Client: The target is a TIM44-like domain-containing protein from Lactococcus lactis subsp. cremoris: MNDPALAQEIEEIFLNVQEAWDKQDLQSLSPFYGDQLYEKHQKVLEKMRNKGQINHTRSAILDGITRYKEIKDNQFEVDLYFVAIDYLVSIDSGQIISGNNQYRREFKQRWTFSGQKGALRVEKMREFKI

The starting binder is a nanobody: QVQLVESGGGLVQAGGSLRLSCAASGSIISNAYTGWYRQAPGKQRELVAAITRRGFIEYADSVKGRFTLSRDNAKNTVYLQMNSLKPEDTAVYYCNVNSGTQYWGQGTQVTVSS

Folding the sequences together gives this model.
Amino acid sequence: MNDPALAQEIEEIFLNVQEAWDKQDLQSLSPFYGDQLYEKHQKVLEKMRNKGQINHTRSAILDGITRYKEIKDNQFEVDLYFVAIDYLVSIDSGQIISGNNQYRREFKQRWTFSGQKGALRVEKMREFKI
Amino acid sequence: QVQLVESGGGLVQAGGSLRLSCAASGSIISNAYTGWYRQAPGKQRELVAAITRRGFIEYADSVKGRFTLSRDNAKNTVYLQMNSLKPEDTAVYYCNVNSGTQYWGQGTQVTVSS
């Protein structure tokens, strides 16, 4: 990606998303989330809470932003490559249900953004297995 | 079966240099998140440096500017060049390869004397 200002904004949003998920604080993301994504992720967190589970994402580092593709008016996709510590833990027992709390692993996700520089919102996130 | 062979550790005076190597059997390193961790007595194992499949390299803040990680895909090997060594760098250094399965070396001791 040859647009440093756009890349910086994407990275800032990316890091805020990881922190909010780790802290179960989606409200802090309302300036950066499209309404449908926000509602979808609130339901995901509610479902996890009902199961007595928390997903933690920590120590994230964005490795690359690739595959910039405009898809319609004021929307584009990018592929995000990153590493992070990612694990699911039981609230009651503190046991790790899946993942690892000490070592990073690699991720690839496709994010759809809307808006213009300075006012981007995330509309969609799709995870790819790598 | 994948095996990791670490080498290059030893005893060195402060300000000196060492180069660690981690060679893997097979071609695993070019398709994996690979790096070095270290563990000093009584401390938790911590990241030192790692390289992603895409070639992005990360360093712990405590080693930036002094350590350089490199990868040779043809030799299926990663290297850690450690310069300006400090007593605080004394630890067992472990190679880690994550290709969907995690592989760990047995560790190589680095001791930096005053």

Where do they meet?

Consultant: At target strands carrying Ile61, Asp63, Tyr81, Val83, Arg105 and Glu106, and a loop carrying Tyr103 and Arg104. The nanobody uses its three binding loops, the CDRs, and framework residues Tyr37 and Trp104. Numbering is sequential along each chain, with no antibody scheme. All structures and binding effects here are computed predictions, not measurements. Each candidate is compared with the template, the best design so far.

Client: Substitutions are all in the binder. What about Tyr33→Lys + Gln102→Met?

Consultant: Tyr33, in CDR1, lies against the target's Val83, Arg104 and Glu106; Gln102, in CDR3, rests on its Tyr103. The candidate ranks far worse, with no reliable binding arrangement. Losing the ring may hurt, but the substitutions cannot be judged separately.

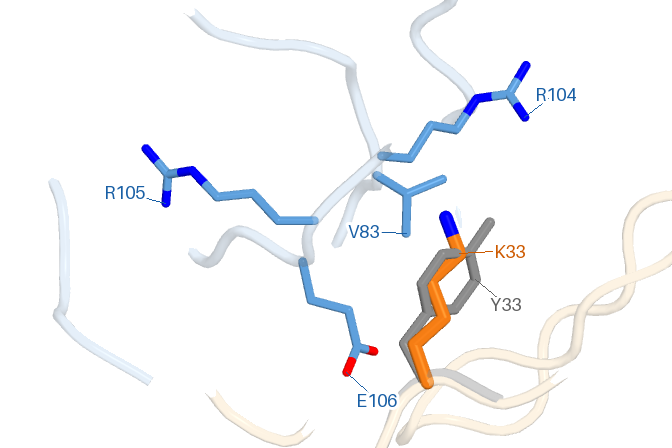
Tyr33→Lys overlaid on the template's pose near target Val83, Arg104 and Glu106, with the old side chain gray, the new one orange and target residues blue. Dashes in these pictures mark polar contacts in a single prediction; the description keeps to bonds found in a majority of the models.

Client: And Arg54→Ile?

Consultant: This CDR2 arginine touches the target's Tyr81 and forms a salt bridge, a pairing of opposite charges, with its Asp63. Isoleucine ranks far worse, and the complex becomes uncertain. A short hydrocarbon probably makes a poor partner for the aspartate.

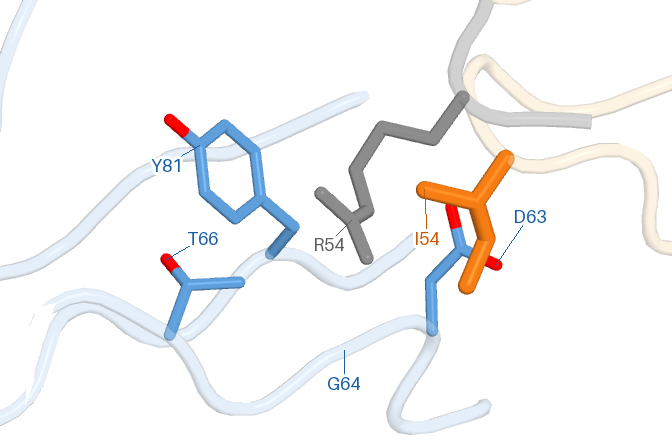
Arg54→Ile beside target Asp63 and Tyr81.

Client: What does Arg54→Lys do at the same spot?

Consultant: It puts an amine in place of the guanidinium group facing Asp63. This also ranks far worse, without a dependable placement. Positive charge alone seems insufficient; arginine's reach and broad, flat tip may matter.

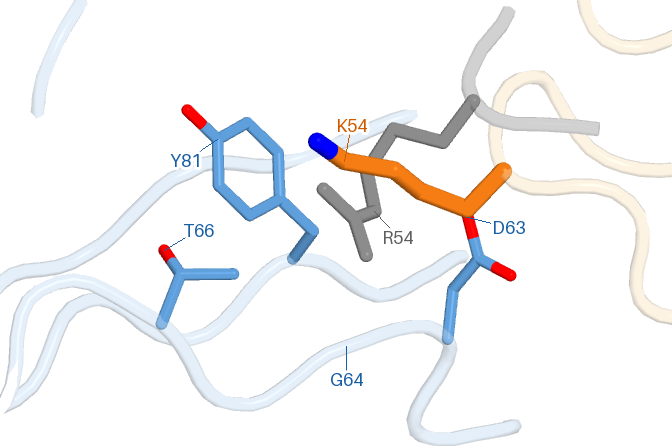
Arg54→Lys beside target Asp63 and Tyr81.

Client: How does Asn98→Tyr fare?

Consultant: Asn98, in CDR3, only grazes the target's Arg104 and Arg105. The candidate ranks far better and becomes the template. Tyrosine lies against Arg105 and Glu106 and hydrogen-bonds to Arg105, so its ring probably fills underused space. Other binder residues adjust: Gln102 gains a hydrogen bond to the target's Arg104 backbone, Arg53 reaches Tyr81, and Arg54 trades its Asp63 salt bridge for a backbone hydrogen bond.

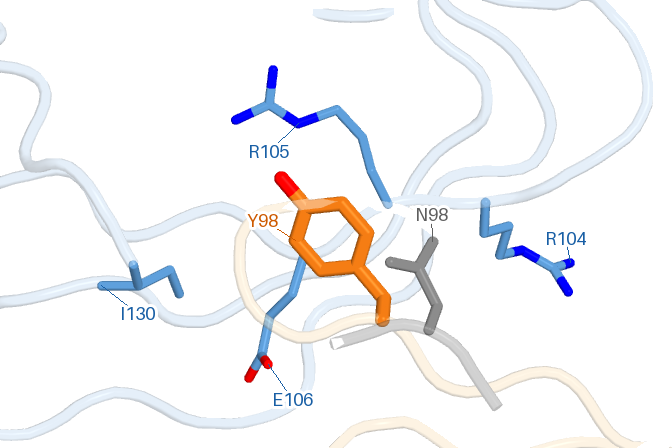
Asn98→Tyr with target Arg104, Arg105 and Glu106.

Client: What happens with Arg53→Lys?

Consultant: Arg53, in CDR2, forms a salt bridge with the target's Glu106, touches Tyr81 and makes a backbone hydrogen bond with Asp63. Lysine ranks worse. It merely brushes Asp63, apparently unable to span the same partners despite its matching charge.

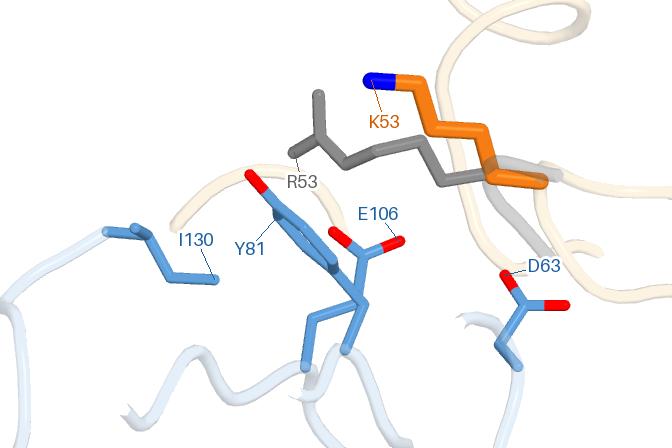
Arg53→Lys among target Asp63, Tyr81 and Glu106.

Client: And Arg53→Trp?

Consultant: That replaces Glu106's charged partner with a bulky, neutral ring system. It ranks far worse, and no trustworthy complex emerges. Taken with lysine, this suggests the position needs both arginine's charge and its shape.

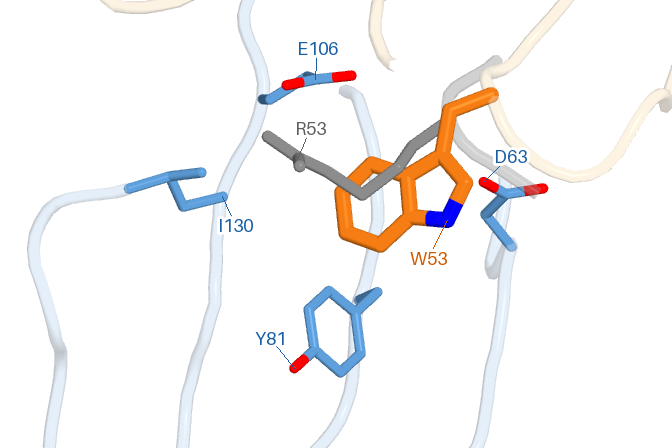
Arg53→Trp among target Asp63, Tyr81 and Glu106.

Client: What about Tyr98→Arg?

Consultant: The tyrosine covers the target's Arg105 and Glu106, hydrogen-bonding to the former. With arginine the design ranks far worse and has no clear docking position. Although Glu106 could welcome a positive charge, Arg104 and Arg105 may repel it, and the ring is gone.

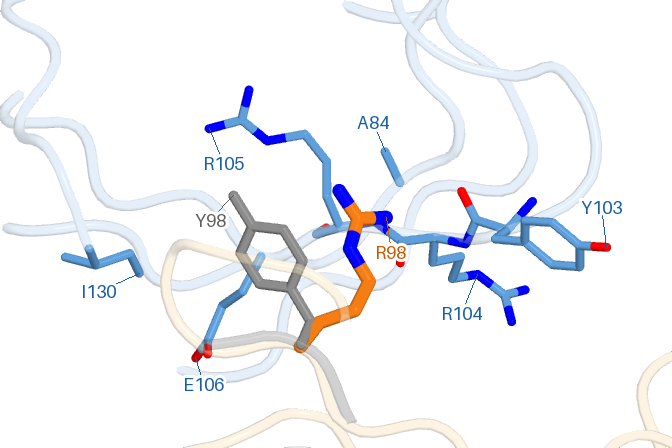
Tyr98→Arg overlaid on the template's pose near target Arg104, Arg105 and Glu106.

Client: How does Gln102→Arg compare?

Consultant: Gln102 hydrogen-bonds to the backbone of the target's Arg104. The candidate ranks worse. Arginine keeps that bond and leans on Tyr103, but the binder's Tyr98 loses its hydrogen bond and Arg53 leaves Tyr81. Extra positive charge near the target's arginines may be unwelcome, though the contacts do not settle it.

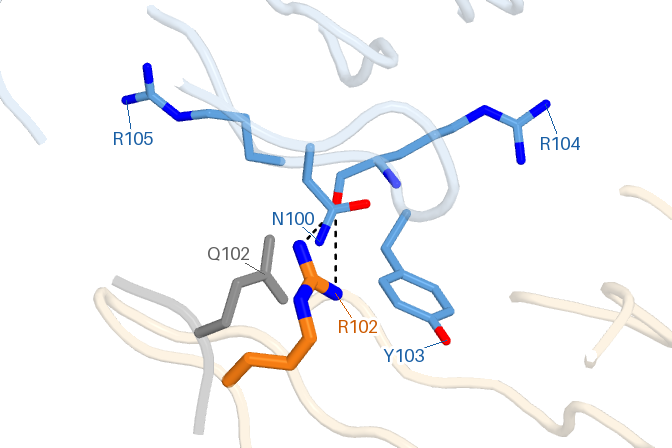
Gln102→Arg next to target Tyr103, Arg104 and Arg105.

Client: And Arg54→Lys + Glu58→His?

Consultant: In this template Arg54 contacts the target's Asp63, while Glu58, also in CDR2, forms a salt bridge with its Arg104. Together they rank far worse. Lys54 shifts to Tyr81; His58 touches Ile61 and Val83 and hydrogen-bonds to Asp63, which the binder's Thr52 releases. The Arg104 bridge disappears. That loss may contribute, but Lys54 was already damaging alone in the starting design.

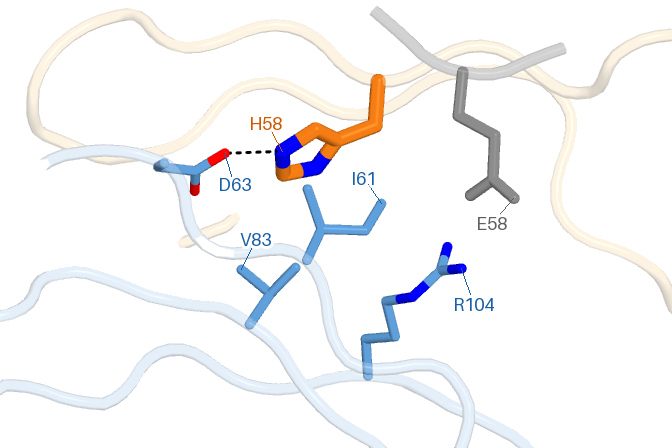
Glu58→His with target Ile61, Asp63, Val83 and Arg104.

Client: What does Tyr98→Val give?

Consultant: It swaps the ring lying along the target's Arg105 and Glu106 for a small branched group. The result ranks far worse. Valine scarcely reaches them, and the binder's Arg53 loses packing against Tyr81 and Glu106. Like asparagine, valine looks too short for this space.

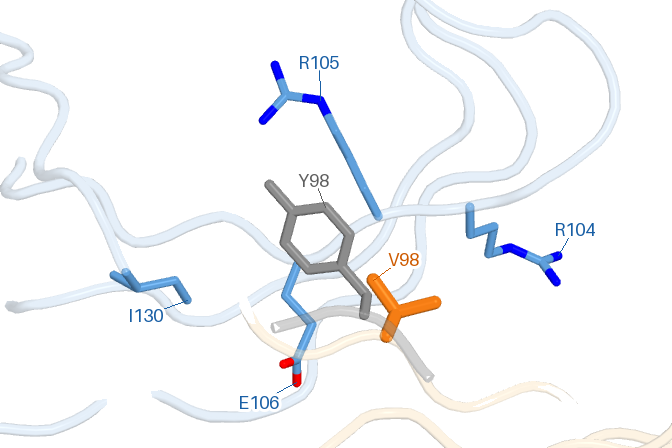
Tyr98→Val near target Arg104, Arg105 and Glu106.

Client: Consider Thr52→Lys + Gly55→His.

Consultant: Both are in CDR2. Thr52 hydrogen-bonds to the target's Asp63 and touches Val83; Gly55 just skims Asp63. This candidate ranks far worse, with its placement unresolved. Larger side chains may crowd the loop, or the turn may need glycine's flexibility; either substitution could be responsible.

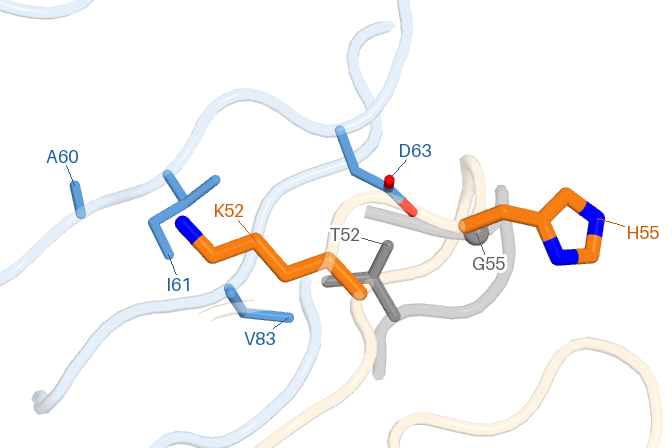
Thr52→Lys + Gly55→His overlaid on the template's pose near target Ile61, Asp63 and Val83.

Client: What about Tyr33→Glu + Glu58→Ile?

Consultant: Both original residues meet the target's Arg104: Tyr33 by packing, which extends to Val83, and Glu58 by charge. The pair ranks far worse and yields no credible complex. Removing both contacts plausibly leaves Arg104 poorly held, though their shares are unknown.

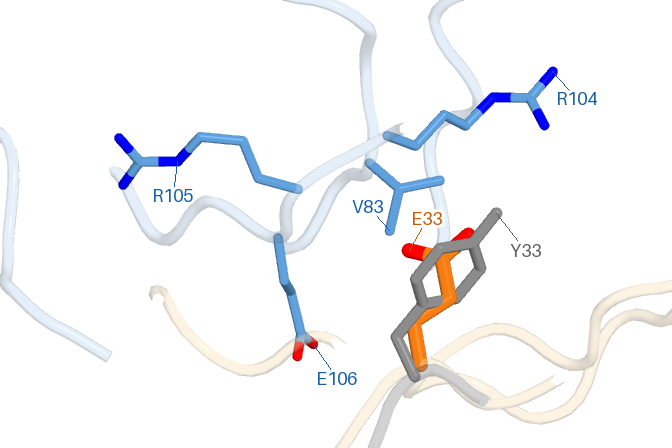
Tyr33→Glu overlaid on the template's pose near target Val83, Arg104 and Glu106.

Client: And Tyr33→Gln by itself?

Consultant: Here only the ring against Val83 and Arg104 changes. Glutamine ranks far worse, again without a settled binding mode. This isolates position 33: a flexible polar chain apparently cannot replace a flat surface that suits both valine and arginine.

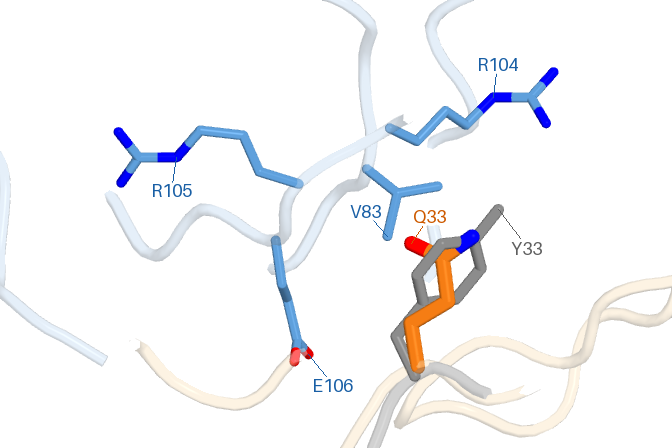
Tyr33→Gln overlaid on the template's pose near target Val83, Arg104 and Glu106.

Client: How about Tyr33→Arg + Thr52→Ser?

Consultant: Tyr33 and Thr52 both touch the target's Val83, and Thr52 hydrogen-bonds to Asp63. The combination ranks far worse; where it would sit is unclear. Serine retains a hydroxyl, so losing the ring is the likelier cause, but serine is untested alone.

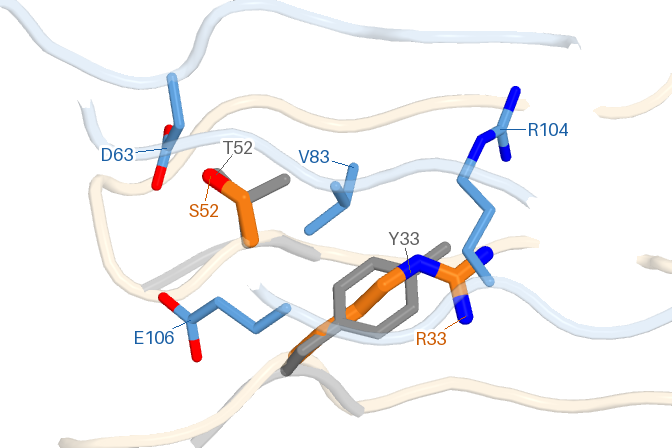
Tyr33→Arg + Thr52→Ser overlaid on the template's pose near target Asp63, Val83 and Arg104.

Client: What comes of Phe56→Tyr + Glu58→Asp?

Consultant: Phe56, in CDR2, rests on the target's Ile61, and Glu58 pairs with its Arg104. This candidate ranks better, and both substitutions enter the template. Tyr56 stays on Ile61, while Asp58 keeps the salt bridge and also touches Ile61. The shorter acid may fit more snugly, though neither substitution can take sole credit. The binder's Tyr33 regains contact with Glu106, and Tyr98 loses its hydrogen bond, suggesting that Tyr98's packing matters more.

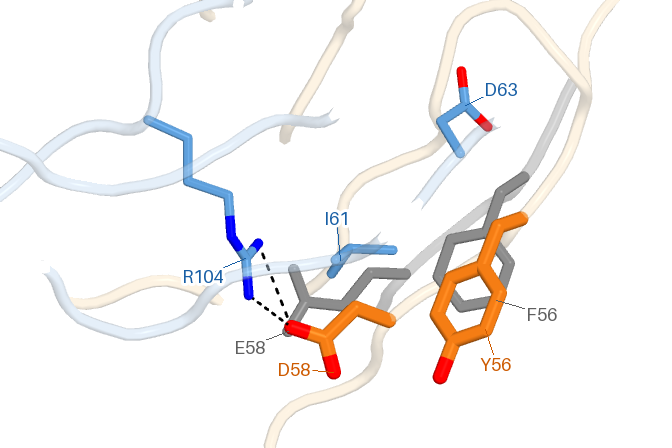
Phe56→Tyr + Glu58→Asp with target Ile61, Asp63 and Arg104.

Client: And Ser99→Asp?

Consultant: Ser99, in CDR3, has no lasting contact with the target. Aspartate ranks far worse, leaving no convincing complex. The contacts do not explain this; it might disturb the loop that positions the binder's Tyr98.

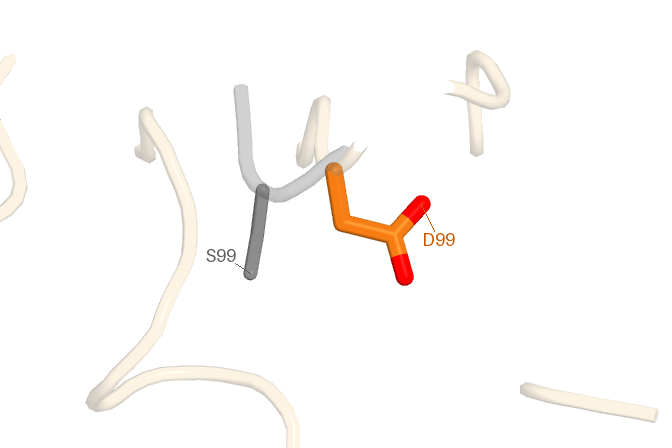
Ser99→Asp, with no target residue close enough to draw.

Client: Where does Tyr56→Ile land?

Consultant: Tyr56 lies on the target's Ile61. Isoleucine ranks better and joins the template. It keeps that contact, and the binder's Gln102 now also rests against Tyr103. An aromatic ring is evidently unnecessary here; a compact hydrophobic group may nest better against Ile61.

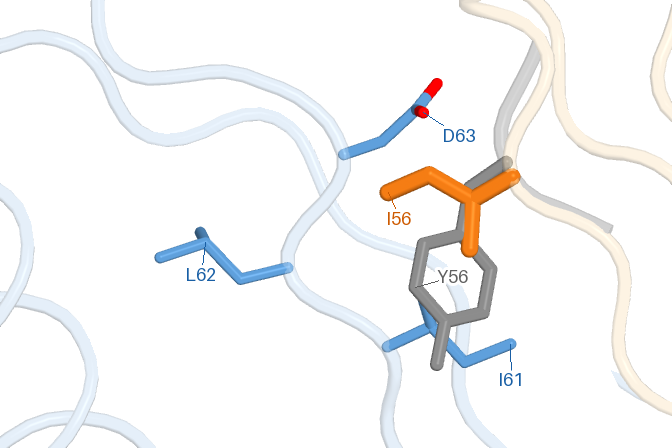
Tyr56→Ile beside target Ile61, Leu62 and Asp63.

Client: What about Tyr33→Gly + Gly100→Phe?

Consultant: Tyr33 now touches the target's Val83, Arg104 and Glu106 and hydrogen-bonds to Arg104. Gly100, in CDR3, makes no consistent contact. The candidate ranks far worse, with no reliable fit. Stripping away the tyrosine probably leaves a gap, and the effect of Phe100 cannot be separated from that.

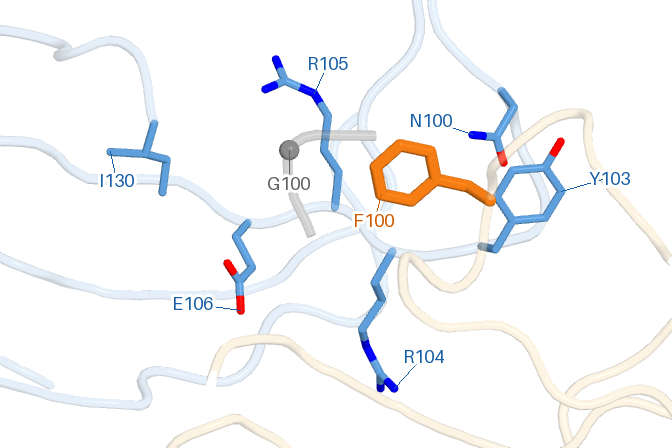
Gly100→Phe overlaid on the template's pose near target Tyr103, Arg104 and Arg105.

Client: Which design is best overall?

Consultant: The one carrying Phe56→Ile + Glu58→Asp + Asn98→Tyr. It ranks far better than the start and has a confidently predicted interface, though real binding remains unknown.

Its sequence is: QVQLVESGGGLVQAGGSLRLSCAASGSIISNAYTGWYRQAPGKQRELVAAITRRGIIDYADSVKGRFTLSRDNAKNTVYLQMNSLKPEDTAVYYCNVYSGTQYWGQGTQVTVSS

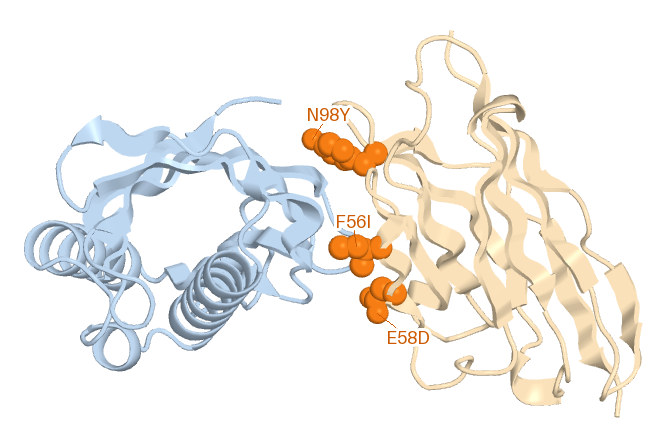
The whole final complex, with the target pale blue, the binder pale orange and side chains differing from the start as orange spheres.

Client: So what does this target want from a binder?

Consultant: The predictions favor tyrosine at binder positions 33 and 98, the first over the target's Val83, Arg104 and Glu106, the second along Arg105 and Glu106. They favor arginine at 53 and 54, facing Glu106 and Asp63 respectively; even lysine falls short.

Around the target's Ile61, they favor a compact hydrophobe at binder position 56 and an acid at 58 that pairs with Arg104. The best design also keeps Thr52 hydrogen-bonded to Asp63 and Gln102 to the Arg104 backbone, while its framework Tyr37 and Trp104 lie against Tyr103, though those two are never varied.

The predictions argue against removing either tyrosine ring, replacing either arginine, adding positive charge at 98 or 102, or placing aspartate at 99. Enlarging 52 and 55 or dropping the acid at 58 also looks risky, but that evidence comes only from combined substitutions.